# Antibody Fv variants against an anti-sigma factor antagonist

This site on the anti-sigma factor antagonist posed a problem of mixed chemistry. Its helices and loops set nonpolar side chains beside hydroxyl, amide and charged groups, so a binder had to cover greasy surface without stranding polar atoms away from water.

Target sequence: MIEFESRTTDEGVAVVRPAGRLNMVAAPRLRELLRDVVDGGTTCVVVDLSATDFIDSSGLGALIAGLKAARQAGGDLRIAQPTEQVETVLALTNLNRVLRTHDSVDAAFDGR

Starting Fv: VH: QVQLQESGPGLVKPSQTLSLTCSFSGFSLSDDGVYVGWIRQPSGKGLEWLAYINWDDDKYYNPSLKSRLTISKDTSKNQVSLKITSVTAADTAVYFCARREALNFDYWGQGTLVTVSS VL: DIQMTQSTSSLSASVGDRVTITCRASQRAKGFVAWYQQKPGKAVKLLIYYASDLESGVPSRFSGSGSGTDYTLTISSLQQEDFATYFCQQVSVYPLTFGQGTKLEIK

Predicted starting complex, target first:
């Protein structure tokens, strides 16, 4: 079962950390969590993928839906610390052009 | 509900251009991360990837055939087309279109036979 | 380019048998290997992706394993409907390439 950790930084950035596999079982929960964060008024979101060892089309769809929600609200959604499998999927699908990736959670919104 | 269907000419003469159309439903090429591609199979032989096109209009071709291939899409009609120029008997095959999502060709059409013959 | 080699072109087995089909990549594929089932007159079906993950709706008797250059598809208890040709595919580098196929015949 996938677990989600969520917090808001002092700079007002939401950090969501899925731990496990982002597949068709996990994706609806992530999609709902990201929408709730944005609807609650926190429009700059980092998804920390350091504990995500697998992503498929369902997980990618949830991230893209969250990105669209954040941008529509005037913010953005960014990726931190992708594992090798996740990074490779993003590169080979060209979704790394859409989902900005960063080496750390804290640096994701430096320079905005 | 995802479905893809190929249509093609059935018979094409050598040196002509082969044109194929993939019509699909249950998804859109406007959906981020979605690709539609073409794979062919000569009788009694293996599968050969030809090309795919993605939601962002990036086009990828098998390098061995690139000079003869053109892939295009019409997102509003849910269609992807492939043209193969200067066909020979070696182009006789069953042609499949397939959706690619997150690296996987997860849905395929049933294929359409194209024969290149005088 | 990564070439995918299925050294066995055809094999026969009985219902209930455990069957293993192998695929070798000419370079490391990093687990980005898929397996497909092809039956005459039917659309090709994705079975396994990322070497070992089962596609939704695929029976649990199918499994995949492997890393690096060596990958396998296993059917733990062969059923009548498993008569088909099986292809591996690497999806880690361009151009995408398939193995030659292994035809599974059921006695």
């Amino acid at each position: 079962m996938i677990e989600f950790e969520s917090r808001t930084t002092d700079e007002g950035v939401a950090v969501v950390r899925p731990a496990g596999r982002l597949n068709m079982v996990a994706a609806p929960r992530l999609r709902e969590l990201l929408r709730d964060v944005v609807d609650g008024g926190t429009t700059c979101v980092v998804v920390d993928l350091s504990a995500t060892d697998f992503i498929d089309s369902s997980g990618l769809g949830a991230l893209i839906a969250g990105l669209k929600a954040a941008r529509q609200a005037g913010g953005d959604l960014r990726i931190a610390q992708p594992t090798e499998q996740v990074e490779t999927v993003l590169a080979l699908t060209n979704l790394n052009r859409v989902l900005r990736t960063h080496d750390s959670v804290d640096a994701a919104f430096d320079g905005r | 509900q995802v479905q893809l269907q190929e249509s093609g000419p059935g018979l094409v003469k050598p040196s002509q251009t082969l044109s194929l159309t993939c019509s699909f439903s249950g998804f859109s090429l406007s959906d981020d991360g979605v690709y539609v591609g073409w794979i062919r199979q000569p009788s009694g032989k293996g599968l050969e990837w030809l090309a795919y096109i993605n939601w962002d209009d990036d086009k990828y071709y098998n390098p061995s055939l690139k000079s003869r291939l053109t892939i295009s899409k019409d997102t509003s009609k849910n269609q992807v087309s492939l043209k193969i120029t200067s066909v020979t008997a070696a182009d006789t095959a069953v042609y499949f279109c397939a959706r690619r999502e997150a690296l996987n060709f997860d849905y395929w059409g049933q294929g359409t036979l194209v024969t290149v013959s005088s | 380019d990564i070439q995918m080699t299925q050294s066995t072109s055809s094999l026969s087995a009985s219902v209930g048998d455990r069957v293993t089909i192998t695929c070798r990549a000419s370079q490391r594929a990093k687990g980005f290997v898929a397996w497909y089932q092809q039956k005459p007159g039917k659309a090709v079906k994705l079975l396994i992706y990322y070497a070992s993950d089962l596609e939704s709706g695929v029976p649990s008797r199918f499994s995949g394993s492997g890393s690096g250059t060596d990958y396998t598809l296993t059917i733990s208890s062969l059923q009548q409907e498993d008569f088909a040709t099986y292809f591996c595919q690497q999806v880690s580098v361009y151009p995408l390439t398939f193995g030659q196929g292994t035809k599974l015949e059921i006695k």

All structures and outcomes described here were computed rather than measured. Binder residues carry H: for the heavy chain or L: for the light chain, and unprefixed residues belong to the target. Numbering is sequential along each chain. Each variant was made from, and compared with, the best design so far, called the reference.

## 1. H:leucine 103 to threonine

Threonine at this CDR-H3 position was predicted to leave the Fv less able to bind. H:Leu103 had rested against Leu92 and Thr93 on a target helix, and the variant could not be placed reliably on the target. The shorter, more polar threonine probably covered that patch poorly.

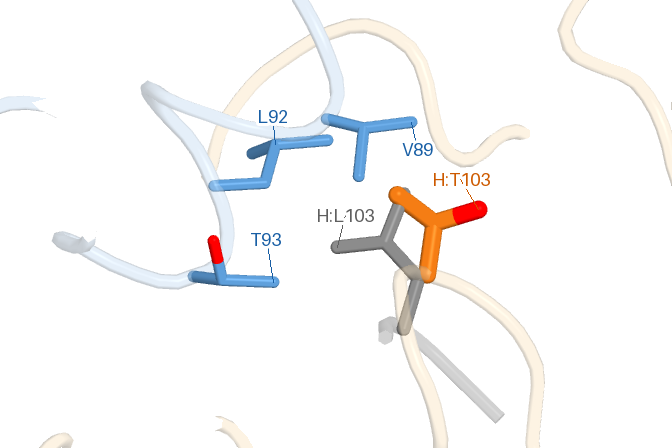
H:leucine 103 to threonine near Val89, Leu92 and Thr93, with the old side chain gray, the new one orange and target residues blue. Dashes in these pictures mark polar contacts in a single prediction; the discussion ignores those that don't recur across predictions.

## 2. H:tyrosine 60 to leucine

When leucine was introduced here in CDR-H2, the prediction was looser binding. H:Tyr60 had formed a hydrogen bond with Asn94 in a target loop, which a leucine side chain cannot do. That loss was a plausible cause, although the variant's binding geometry remained uncertain.

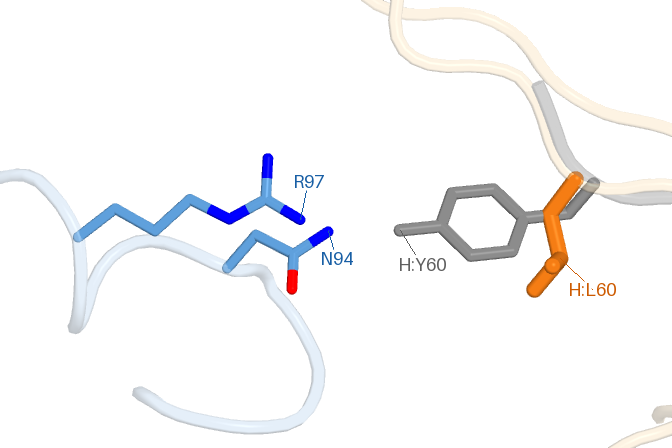
H:tyrosine 60 to leucine, overlaid on the reference pose beside Asn94 and Arg97.

## 3. H:tyrosine 35 to phenylalanine

In predicted binding, phenylalanine at this CDR-H1 position was on par with the reference. H:Tyr35 had leaned on Thr93 and made hydrogen bonds to its backbone and to Asn94. Phenylalanine kept only the packing.

Elsewhere, H:Leu103 lost contact with Thr93, while H:Asp58 gained a hydrogen bond to Asn94 and L:Lys30 a salt bridge to Glu84. These gains may have offset the missing hydroxyl. The substitution was not carried forward.

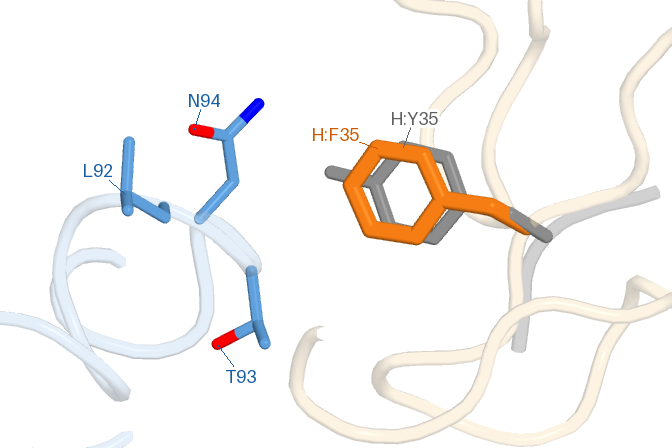
H:tyrosine 35 to phenylalanine beside Leu92, Thr93 and Asn94.

## 4. H:tyrosine 35 to histidine

As for histidine at the same position, modelled binding was far looser. No dependable pose emerged to show what became of the contacts with Thr93 and Asn94. Since phenylalanine had been tolerated, losing the hydroxyl seemed an insufficient explanation. Histidine's smaller, more polar ring probably gave up the packing as well.

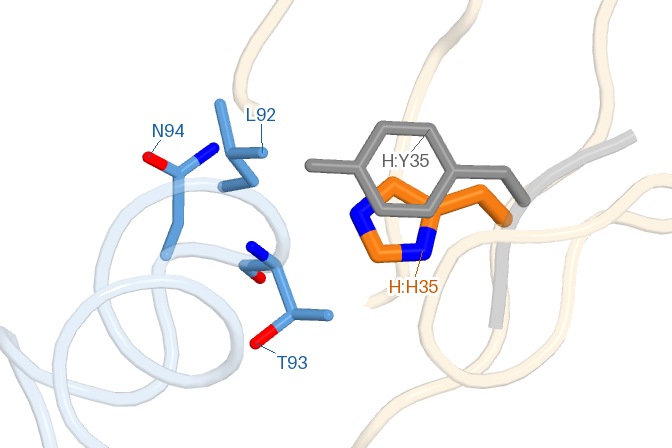
H:tyrosine 35 to histidine beside Leu92, Thr93 and Asn94.

## 5. H:tryptophan 55 to valine

Given valine at this CDR-H2 position, expected binding was greatly diminished. The broad indole of H:Trp55 had lain across Asn94, Leu95 and Val98. The variant's placement was unresolved, but a small branched side chain was unlikely to span that stretch of loop and helix.

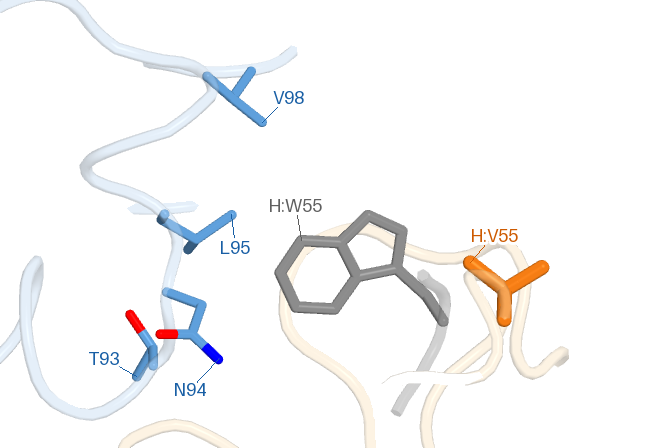
H:tryptophan 55 to valine, overlaid on the reference pose with Thr93, Asn94, Leu95 and Val98.

## 6. H:glutamate 101 to phenylalanine

Phenylalanine here in CDR-H3 was predicted to leave the Fv far better able to bind. H:Glu101 had packed only against Ser57, whereas the ring kept that contact and also reached Leu60 and Ile64. The gain probably came from covering a nonpolar helix face and removing a carboxylate that was costly to bury. This variant became the reference.

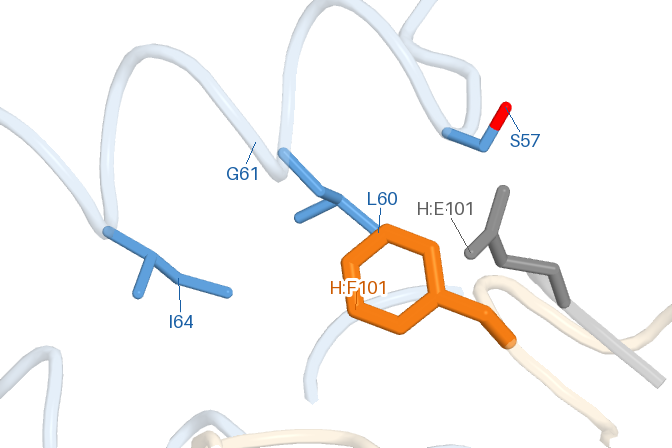
H:glutamate 101 to phenylalanine with Ser57, Leu60, Gly61 and Ile64.

## 7. H:tyrosine 35 to phenylalanine, with H:Phe101

When phenylalanine replaced H:Tyr35 in the new reference, the computed result was looser binding. The ring again stayed on Thr93 without the hydrogen bonds, and H:Asp32 lost a contact it had by then made with Val98. The compensating contacts of variant 3 did not appear, which may explain the different outcome. Tyrosine was retained.

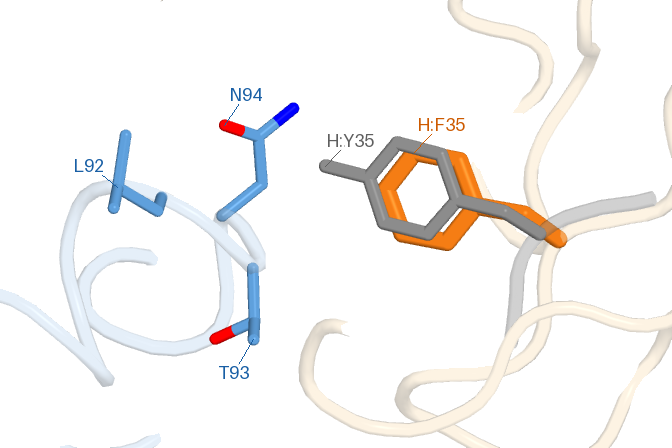
H:tyrosine 35 to phenylalanine, shown with Leu92, Thr93 and Asn94.

## 8. H:aspartate 56 to glycine

In terms of modelled binding, glycine at this CDR-H2 position left the Fv level with the reference. The salt bridge from H:Asp56 to Arg97 disappeared and H:Phe101 lost contact with Leu60, while H:Arg100 gained a hydrogen bond to the Leu92 backbone. The bridge may have been dispensable because H:Asp58 also paired with Arg97. The reference was unchanged.

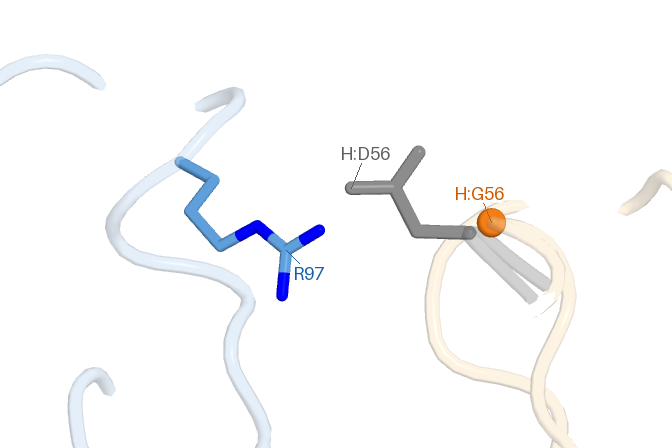
H:aspartate 56 to glycine beside Arg97.

## 9. H:glycine 33 to isoleucine

With isoleucine here in CDR-H1, the Fv was predicted to bind much more loosely. H:Gly33 had only grazed Leu95, and the variant yielded no trustworthy complex. There may have been no room for a branched side chain, or the loop may have needed glycine's backbone freedom. The contacts did not settle which.

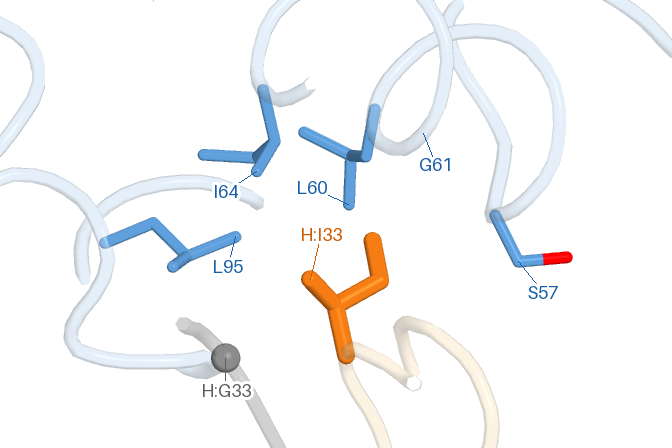
H:glycine 33 to isoleucine among Ser57, Leu60, Gly61, Ile64 and Leu95.

## 10. L:phenylalanine 32 to histidine

Given histidine at this CDR-L1 position, expected binding fell sharply. L:Phe32 had covered Thr88 and Val89, and the variant could not be positioned with confidence. The methyl groups of those helical residues probably suited a nonpolar phenyl ring better than an imidazole needing hydrogen-bond partners.

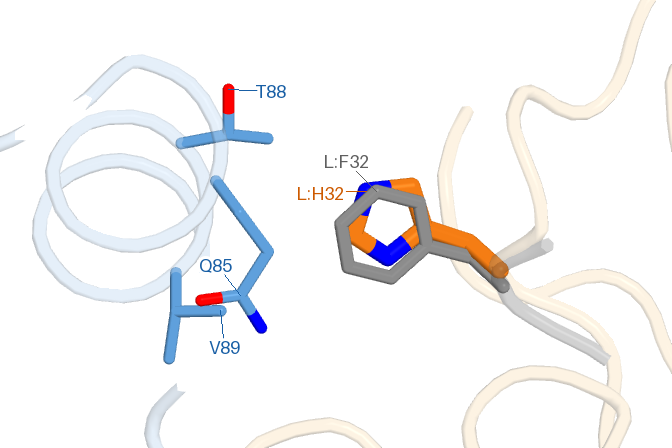
L:phenylalanine 32 to histidine near Gln85, Thr88 and Val89.

## 11. H:arginine 100 to valine

Valine here in CDR-H3 was predicted to leave the Fv about as able to bind as before. H:Arg100 had only brushed Leu92, and valine found no consistent partner. H:Phe101 added contact with Gly61, L:Tyr50 traded Gln85 for Asp56, and L:Asp53 came near the like-charged Asp56. These shifts may have cancelled around a side chain that contributed little directly. Arginine stayed.

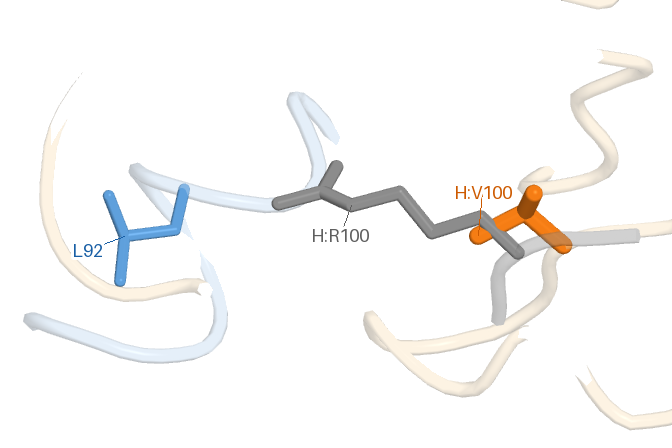
H:arginine 100 to valine beside Leu92.

## 12. L:serine 92 to tyrosine

When tyrosine was introduced at this CDR-L3 position, the prediction was tighter binding. L:Ser92 had scarcely reached the target's Leu92, whereas the tyrosine settled against Thr88. Its larger side chain probably extended coverage of the helix already held by L:Phe32 and H:Leu103. The substitution joined H:Phe101 in the reference.

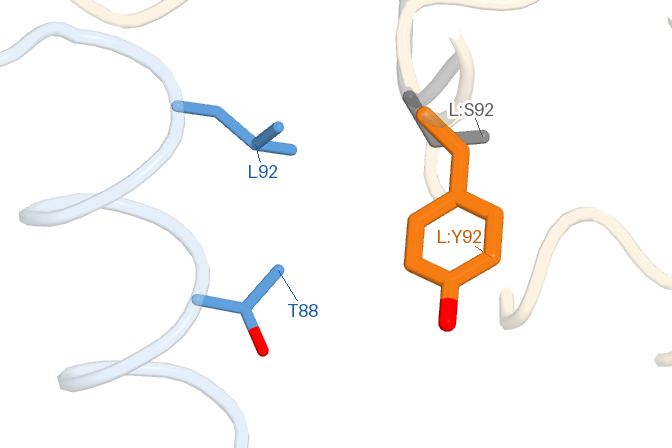
L:serine 92 to tyrosine with the target's Thr88 and Leu92.

## 13. H:aspartate 32 to leucine

In computed binding, leucine at this CDR-H1 position roughly matched the reference. Both side chains lay against Ile64, and leucine gained no new partner. Greater hydrophobicity apparently offered little without additional contact, and aspartate was kept.

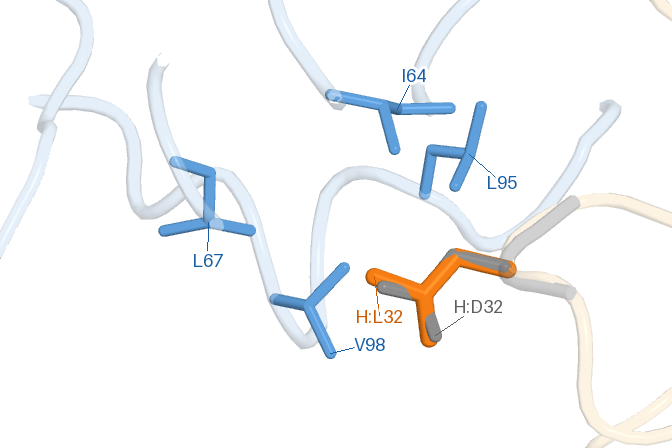
H:aspartate 32 to leucine near Ile64, Leu67, Leu95 and Val98.

## 14. L:aspartate 53 to serine

As for serine here in CDR-L2, the Fv was modelled to bind more tightly. L:Asp53 had formed a salt bridge with Arg21 and packed against Phe54, while serine only skimmed both. However, L:Tyr50 exchanged Gln85 for Asp56 and Val89, and L:Tyr92 gained packing against the target's Leu92.

Better seating of these rings may have outweighed the lost bridge. Removing a negative charge from the vicinity of Asp56 may also have helped. This variant became the reference.

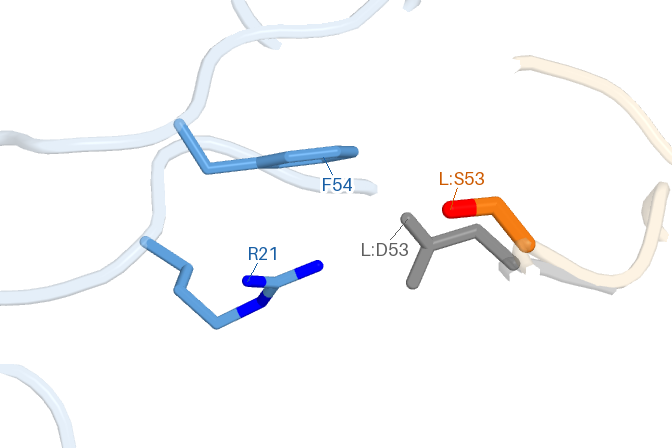
L:aspartate 53 to serine beside Arg21 and Phe54.

## 15. L:tyrosine 50 to tryptophan

Given tryptophan at this CDR-L2 position, expected binding was diminished. The indole kept tyrosine's contacts with Asp56 and Val89 but swapped Phe54 for Gln85. The framework residue L:Tyr49 lost its hydrogen bond to Asp56, bonding to and packing against Ser57 instead, and H:Phe101 lost Leu60. The bulkier ring seemed to unsettle its surroundings, and it was not adopted.

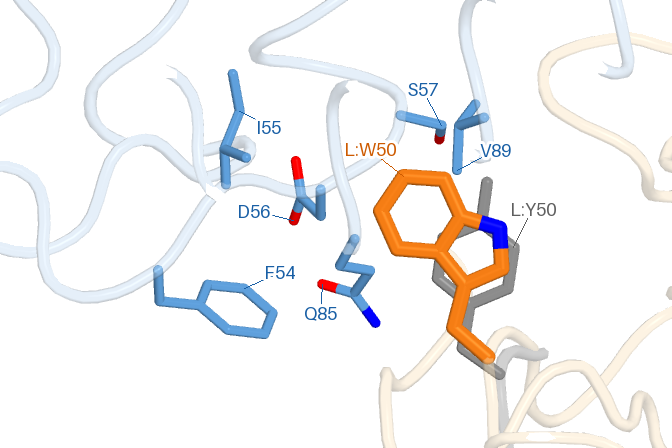
L:tyrosine 50 to tryptophan among Phe54, Ile55, Asp56, Ser57, Gln85 and Val89.

## The resulting design

Variant 14 was the best overall, combining H:glutamate 101 to phenylalanine, L:serine 92 to tyrosine and L:aspartate 53 to serine. Its interface was modelled with confidence, and its predicted binding was far better than that of the starting Fv.

Final Fv: VH: QVQLQESGPGLVKPSQTLSLTCSFSGFSLSDDGVYVGWIRQPSGKGLEWLAYINWDDDKYYNPSLKSRLTISKDTSKNQVSLKITSVTAADTAVYFCARRFALNFDYWGQGTLVTVSS VL: DIQMTQSTSSLSASVGDRVTITCRASQRAKGFVAWYQQKPGKAVKLLIYYASSLESGVPSRFSGSGSGTDYTLTISSLQQEDFATYFCQQVYVYPLTFGQGTKLEIK

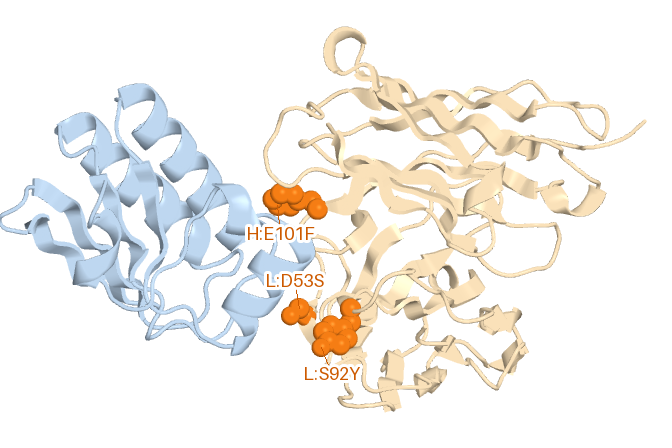
The final complex, with the target pale blue, the binder pale orange and side chains that differ from the start as orange spheres.

## What the predictions favored

The predictions favored nonpolar coverage of the target's helices: H:Phe101 over Leu60 and Ile64, H:Trp55 against Leu95, and L:Phe32, L:Tyr92 and H:Leu103 along the stretch from Thr88 to Thr93. Around Asn94 they preferred hydrogen-bonding rings at H:Tyr35 and H:Tyr60, although the value of the H:Tyr35 hydroxyl depended on the surrounding design. Near Phe54 and Asp56, they favored L:Tyr50 accompanied by the small, neutral L:Ser53.

Individual salt bridges appeared less important, and H:Asp32, H:Asp56 and H:Arg100 each tolerated the one replacement tried. The changes to avoid, by these predictions, were histidine in place of H:Tyr35 or L:Phe32, smaller side chains at H:Trp55, H:Tyr60 or H:Leu103, and added bulk at H:Gly33 or L:Tyr50.